Improving a Nanobody Against Ribonuclease VapC

The target was ribonuclease VapC from Pseudomonadota, an RNA-cleaving toxin of bacterial toxin–antitoxin systems. Its site was a mostly helical surface with a hydrophobic patch bordered by charged side chains. Structures and effects on binding alike were computed from predictions of the interface, and none was measured.

Target sequence: MYFLDTNICAYFISRRYPAVTARFRAVEPHELAISALVAAELAYGVEHSTRVEQNRLALEGFMRLIKVVPWDASAMWHFAQHKTRLKRLDQPIGELELLIASQALALDAVLVTNNTREFERIDGLKLENWAEGS

Starting nanobody: QVQLVESGGGLVQAGGSLRLSCAASGFISPNYVERWYRQAPGKEREWVAAIIVILEFDYYADSVKGRFTISRDNAKNTVYLQMNSLKPEDTAVYYCNVEGISTGRKREDYWGQGTQVTVSA

Modelled complex:
């Protein structure tokens, strides 16, 4: 399972990043997933945009390609443990990023992000960057 | 009212090619997903190919990747399935499916009646 962050999804939807499009084309569609939290961020980006109707249609089309996974209690101890560890190290991560990463850990998924430096601080998290080589 | 009409099926020898067409009428919006499915006798209907129109993104089942191509002619409101290097296991009834994304309305699935493809050894 490939678990996509918000930026990777936006890069794909915009069609401006051929390397990202090539990776989407290379994987089986049933292996592509996003958190419901990522879906909420994408929806906010649509509502905040200057072309709301066009962008909403594009997002709805995208949601036909991928699976949306609700956040549930299977991720709660991953979230708590990593938040505590990073706080004790004085190296906090964004709360939304940590929620998404904790879900990826619970699913044993590969988190796909262009911000691997942020997520590398989370032990055991599998990472890929599909935005390389634009 | 949306209507889908498939055509282009027939009998072909293994290694041959066919092009299926799905002509749609009654569409109001170009923002939708167009798909091809197939059903062999005694088997479940299986997905073959899809195109997400607004994203211009086509994708395929592994069994047909590299041999089949889905495409769309926006002027004719028609989707095509180009089938090359056909094998006997491609023998099935092929169905066109269109999923409408309506602004502020419920989503609706539309299906054609199917076209038979038979690939002889």
């Amino acid at each position: 399972m490939y678990f996509l962050d918000t930026n990777i999804c936006a890069y794909f939807i915009s069609r401006r990043y051929p390397a990202v499009t090539a990776r989407f084309r290379a994987v089986e569609p049933h292996e592509l997933a996003i958190s419901a939290l990522v879906a909420a961020e994408l929806a906010y980006g649509v509502e905040h945009s200057t072309r709301v109707e066009q962008n909403r249609l594009a997002l709805e089309g995208f949601m036909r390609l991928i699976k949306v996974v609700p956040w549930d209690a299977s991720a709660m101890w991953h979230f708590a443990q990593h938040k505590t560890r990073l706080k004790r190290l004085d190296q906090p991560i964004g709360e939304l990023e940590l929620l998404i990463a904790s879900q990826a850990l619970a699913l044993d998924a590969v988190l796909v992000t262009n911000n691997t430096r942020e997520f590398e601080r989370i032990d055991g998290l599998k990472l890929e960057n599909w935005a390389e080589g634009s | 009212q949306v209507q889908l009409v498939e055509s282009g099926g027939g009998l072909v020898q293994a290694g041959g090619s066919l092009r299926l067409s799905c002509a749609a009428s009654g569409f109001i919006s170009p923002n939708y997903v167009e798909r091809w499915y197939r059903q062999a006798p005694g088997k479940e209907r299986e997905w073959v190919a899809a195109i997400i129109v607004i994203l211009e993104f086509d994708y395929y089942a592994d069994s047909v990747k590299g041999r089949f191509t889905i495409s769309r002619d926006n002027a004719k409101n028609t989707v095509y399935l180009q089938m090359n290097s056909l094998k006997p296991e491609d023998t099935a009834v092929y169905y066109c499916n269109v999923e409408g994304i309506s602004t502020g309305r419920k989503r609706e699935d539309y299906w054609g009646q199917g076209t038979q493809v038979t690939v002889s050894a």

Residues are numbered sequentially along each chain, not by an antibody scheme. Each step mutated the template, meaning the best nanobody so far.

Step 1. Binder Ile52, which lay against target Gly61 and Leu65, was changed to Val. Asp58, which made a salt bridge and a backbone hydrogen bond with target Arg25, became Leu. Predicted binding worsened sharply, and the template stayed. The variant could not be placed reliably. Leucine cannot pair with arginine's charge and valine fills less space, so either could have been responsible.

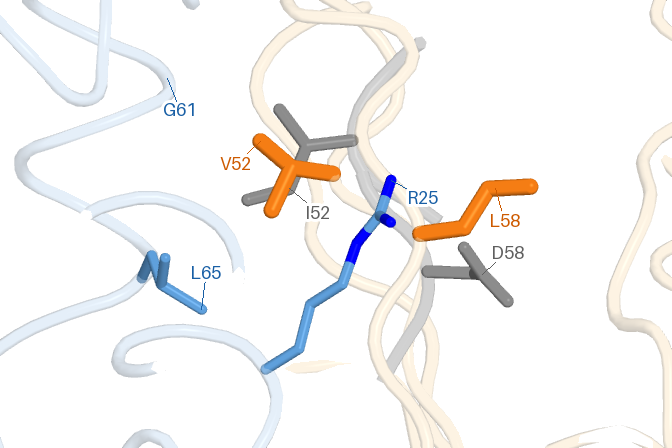
Binder Ile52 to Val and Asp58 to Leu near target Arg25, Gly61 and Leu65, with old side chains gray, new ones orange and target residues blue. Here and below, any dashes link polar atoms that lie close in one sampled model; the text follows the consensus of the predictions, so the two can differ.

Step 2. Binder Ser102, without a steady contact, became Thr, and Arg107, resting against the like-charged target Arg64, became Gly. The pair appeared to boost computed binding and was carried forward. Thr102 grazed target Leu57 and Glu60, while Gly107 made no lasting contact. Binder Asp62 gained a backbone hydrogen bond to target Glu28, and binder Leu55 lost target Ile13. Charge relief was a doubtful explanation, because binder Arg35 now sat near Arg64.

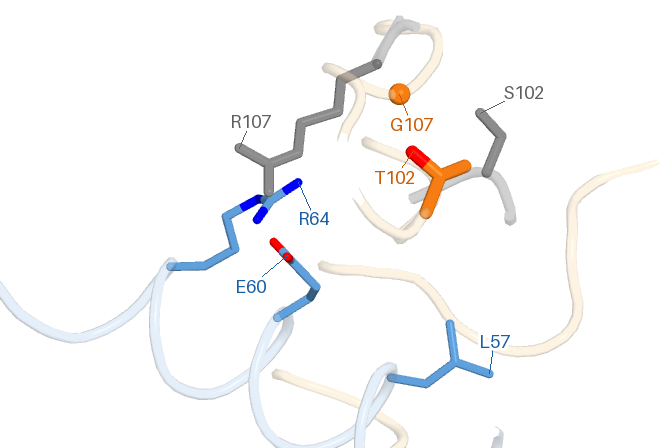
Binder Ser102 to Thr and Arg107 to Gly, with target Leu57, Glu60 and Arg64.

Step 3. Binder Leu55, on target Ala58 and Phe62, became Arg; Tyr59, on target Pro29 and Leu65, became His; and Thr102, grazing target Leu57 and Glu60, became Val. This binder was predicted to stick far less well than the template and was dropped. No dependable pose emerged. A charge in Leu55's nonpolar niche was one plausible cause.

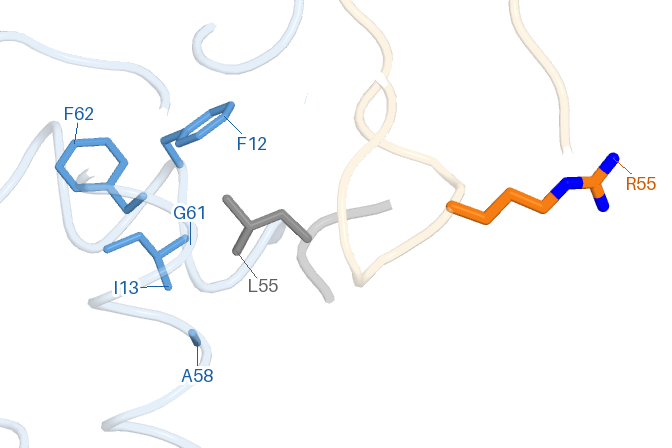
Binder Leu55 to Arg, overlaid on the template's pose, with target Phe12, Ile13, Ala58 and Phe62.

Step 4. Binder Asn31, just brushing target Leu57, became Trp. Phe57, nestled among target Phe12, Thr21, Phe24, Arg25 and Leu65, became Glu. Modelled binding fell steeply, and neither mutation was kept. The variant's position was uncertain. Burying a carboxylate where an aromatic ring had been was probably costly, though the bulky tryptophan may have contributed.

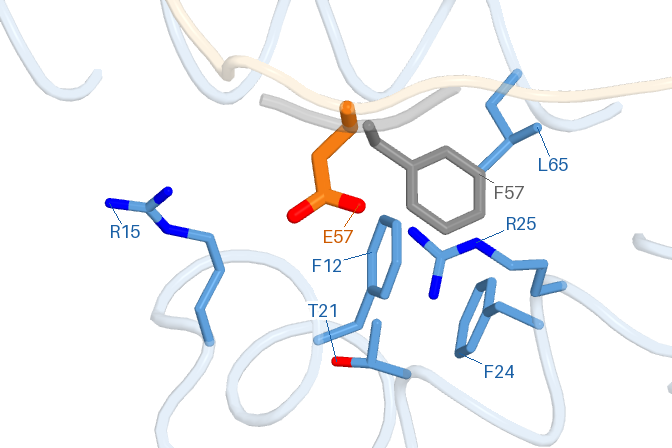
Binder Phe57 to Glu, overlaid on the template's pose, with target Phe12, Thr21, Phe24, Arg25 and Leu65.

Step 5. Binder Ile54, against target Leu57 and Ala58, became Met, and Glu99, salt-bridged to target Arg64, became Asn. These mutations appeared to compromise predicted binding severely and were discarded. No convincing complex formed in the model. Neutral asparagine could not sustain the salt bridge, and flexible methionine may have fitted less snugly.

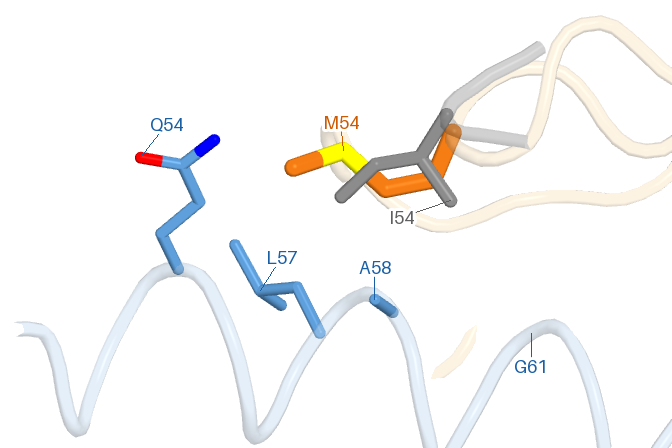
Binder Ile54 to Met, with target Gln54, Leu57, Ala58 and Gly61.

Step 6. Binder Leu55, on target Ala58 and Phe62, became Asp; Glu99, paired with target Arg64, became Asp; and Ile101, against target Glu60, became Asn. The resulting binder was expected to stick much worse, so the template remained. Its pose was unresolved. Two hydrophobic side chains had turned polar, and the shorter acid at 99 may not have reached Arg64.

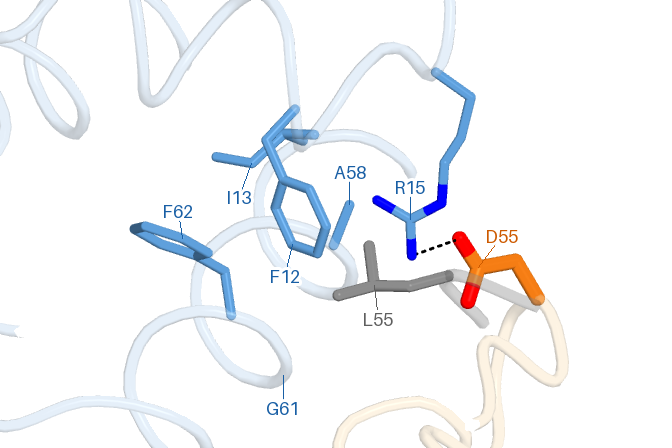
Binder Leu55 to Asp, with target Phe12, Ile13, Arg15, Ala58 and Phe62.

Step 7. Binder Arg35, near target Arg64, became Trp; Ile52, on target Gly61 and Leu65, became Thr; and Tyr59, on target Pro29 and Leu65, became Glu. Computed binding worsened greatly, and all three were set aside. There was no trustworthy pose. Any charge relief at 35 may have been outweighed by putting two polar groups beside Leu65.

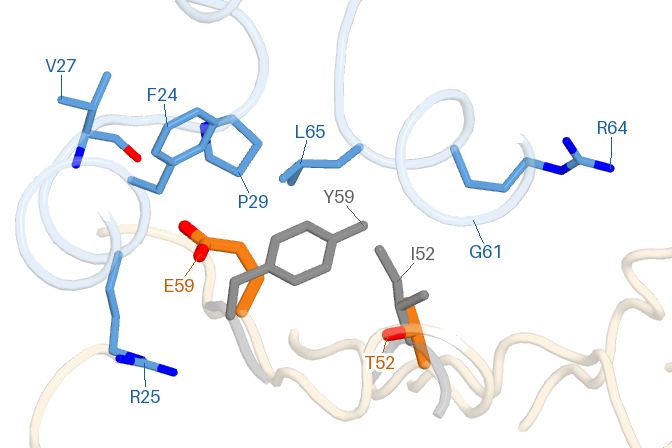
Binder Ile52 to Thr and Tyr59 to Glu, overlaid on the template's pose, with target Pro29, Gly61 and Leu65.

Step 8. Binder Val33, touching target Arg64, became Ile, and Leu55, on target Ala58 and Phe62, became Gly. The pair appeared to undermine modelled binding badly and was not retained. The nanobody found no clear placement. Glycine probably left a hydrophobic gap and loosened CDR2, although crowding by Ile33 could not be excluded.

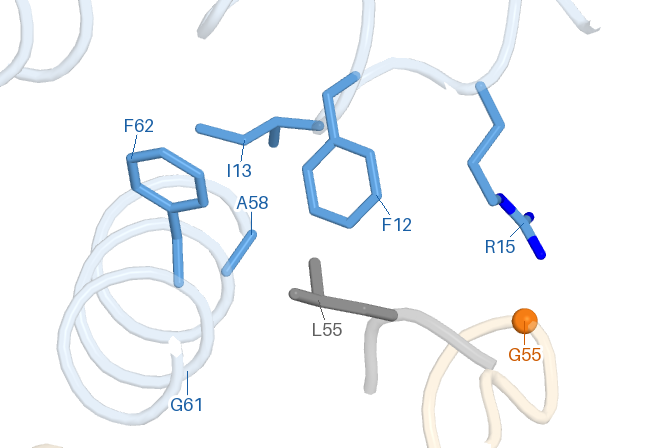
Binder Leu55 to Gly, overlaid on the template's pose, with target Phe12, Ile13, Ala58 and Phe62.

Step 9. Binder Leu55, on target Ala58 and Phe62, became Gly; Phe57, in the target pocket around Phe12 and Phe24, became Glu; and Arg105, with no steady contact, became Tyr. This binder was predicted to stick far worse than the template, which stayed. No reliable structure resulted, plausibly because two neighboring hydrophobic anchors had gone together.

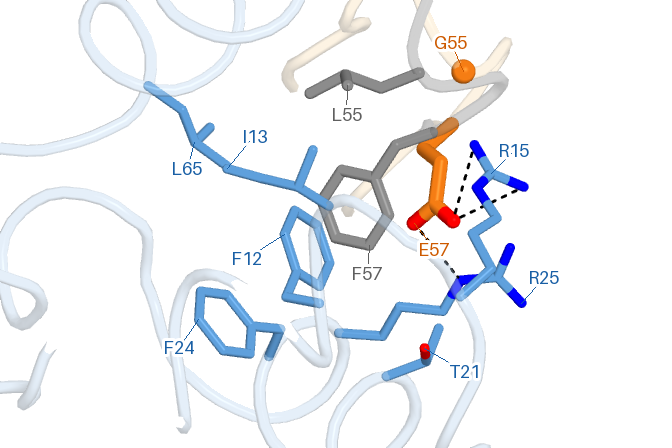
Binder Leu55 to Gly and Phe57 to Glu, with target Phe12, Ile13, Thr21, Phe24 and Leu65.

Step 10. Binder Tyr59, covering target Pro29 and Leu65, became Asp, and Glu99, the partner of target Arg64, became Asn. Predicted binding dropped heavily, and the variant was abandoned. Its docking was uncertain. Losing a nonpolar contact and a salt bridge at once was the likely reason.

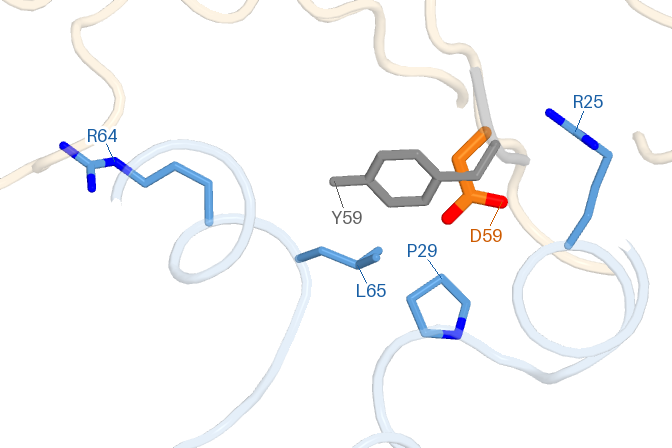
Binder Tyr59 to Asp, overlaid on the template's pose, with target Arg25, Pro29, Arg64 and Leu65.

Step 11. Binder Glu56, salt-bridged to target Arg15, became Asp. Gly100 and Gly107, neither in steady contact, became Pro and Arg respectively. The three appeared to strengthen computed binding and formed the new template. Asp56 only skimmed Arg15, Pro100 made no lasting contact, and Arg107 returned to target Arg64, while binder Ile101 gained target Leu57. Proline may have stiffened CDR3 favorably, but no mutation was isolated. Neither losing the salt bridge nor restoring the like-charge contact prevented the gain.

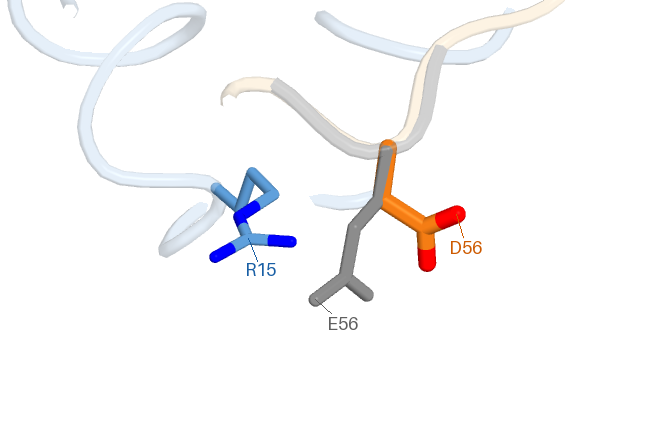
Binder Glu56 to Asp, with target Arg15.

Step 12. Binder Glu34, without a steady contact, became Ala, and Ile54, against target Leu57 and Ala58, became Val. This binder was expected to stick about as well as the template, which was retained. Ala34 stayed clear of the target, and Val54 kept both contacts, suggesting that a smaller branched side chain sufficed. Binder Asp56 gained a backbone hydrogen bond to target Arg15, while binder Ile101 lost target Leu57.

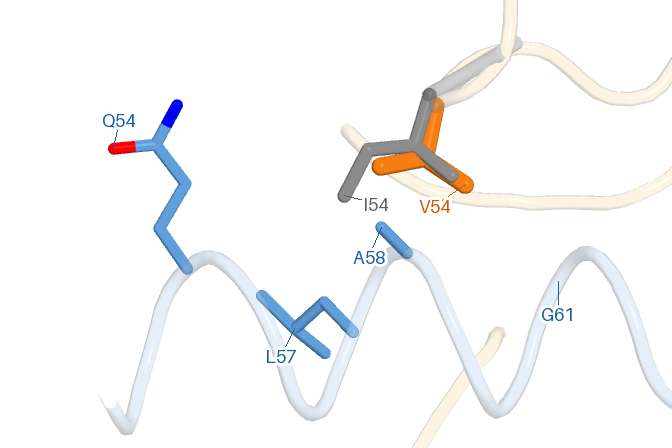
Binder Ile54 to Val, with target Gln54, Leu57, Ala58 and Gly61.

Step 13. Binder Asn31, brushing target Leu57, became Tyr; Leu55, on target Ala58 and Phe62, became Phe; and Phe57, in the pocket around target Phe12 and Phe24, became Asn. Modelled binding deteriorated greatly, and the template stood. No credible pose was found. Asparagine probably underfilled the pocket, and a ring at 55 evidently did not compensate.

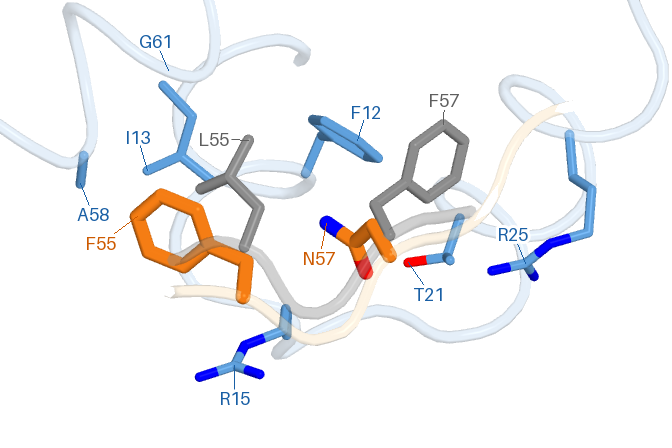
Binder Leu55 to Phe and Phe57 to Asn, overlaid on the template's pose, with target Phe12, Ile13, Thr21, Arg25 and Ala58.

Step 14. Binder Ile54, against target Leu57 and Ala58, became Gly, and Asp56, skimming target Arg15, became Asn. The pair appeared to weaken predicted binding and was left behind. Asn56 made a backbone hydrogen bond with Arg15, but Gly54 had no steady contact. The missing hydrophobic side chain was a likely cause, perhaps along with the lost charge.

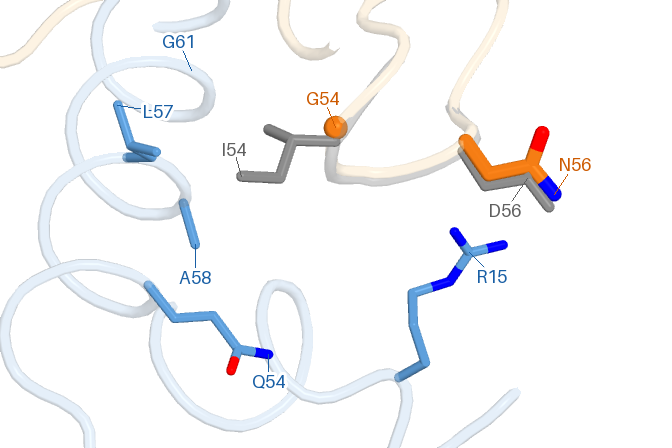
Binder Ile54 to Gly and Asp56 to Asn, with target Arg15, Leu57 and Ala58.

Step 15. Binder Asp56, skimming target Arg15, became Asn; Phe57, among target Phe12, Thr21, Phe24, Arg25 and Leu65, became Tyr; and Tyr59, on target Pro29 and Leu65, became Met. This binder was predicted to stick less well than the template and was not adopted. Asn56 still grazed Arg15, and Met59 kept both contacts. Tyr57 hydrogen-bonded to Arg25's backbone but lost Thr21 and Phe24, and binder Ile101 lost target Leu57 and Arg64. The hydroxyl may have shifted the ring, although Asn56 was shared with the previous weaker variant.

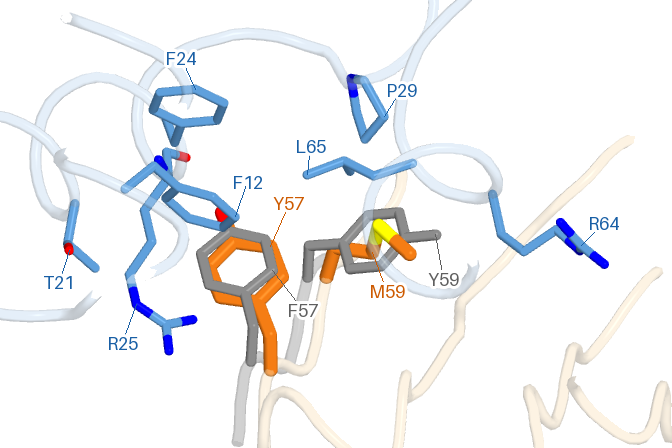
Binder Phe57 to Tyr and Tyr59 to Met, with target Phe12, Thr21, Phe24, Arg25, Pro29 and Leu65.

The best design came from step 11 and carried Glu56 to Asp, Gly100 to Pro and Ser102 to Thr. Its predicted binding was far better than the starting nanobody's, with moderate confidence in the modelled interface.

Final nanobody: QVQLVESGGGLVQAGGSLRLSCAASGFISPNYVERWYRQAPGKEREWVAAIIVILDFDYYADSVKGRFTISRDNAKNTVYLQMNSLKPEDTAVYYCNVEPITTGRKREDYWGQGTQVTVSA

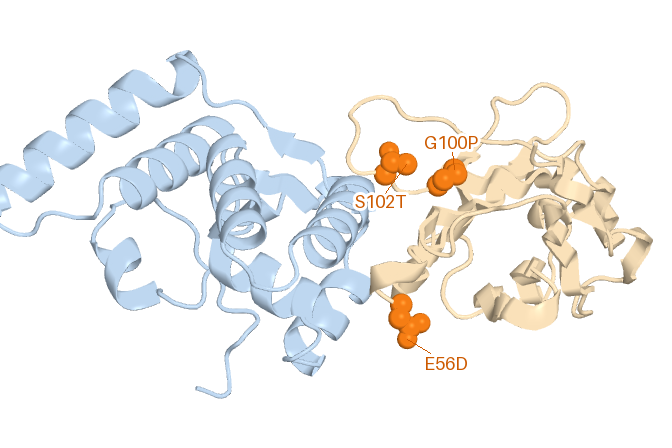
The final complex, with the target pale blue, the binder pale orange and side chains differing from the start as orange spheres.

Because mutations came in groups, the preferences at single positions remained inferences. The predictions favored a hydrophobic CDR2: Phe57 in the pocket around target Phe12 and Phe24, Leu55 on target Ala58 and Phe62, Ile52 and Tyr59 around target Leu65, and Ile or Val at 54 against target Leu57. Around this core, they favored binder Asp58 and Glu99 paired with target Arg25 and Arg64, and possibly an acid at 56 near target Arg15. In CDR3, they favored hydrophobic Ile101 along the target helix bearing Leu57 and Arg64, accompanied by Pro100 and Thr102. They disfavored variants that put charges, small polar groups or glycine in the hydrophobic core, or that gave up the acids at 58 and 99.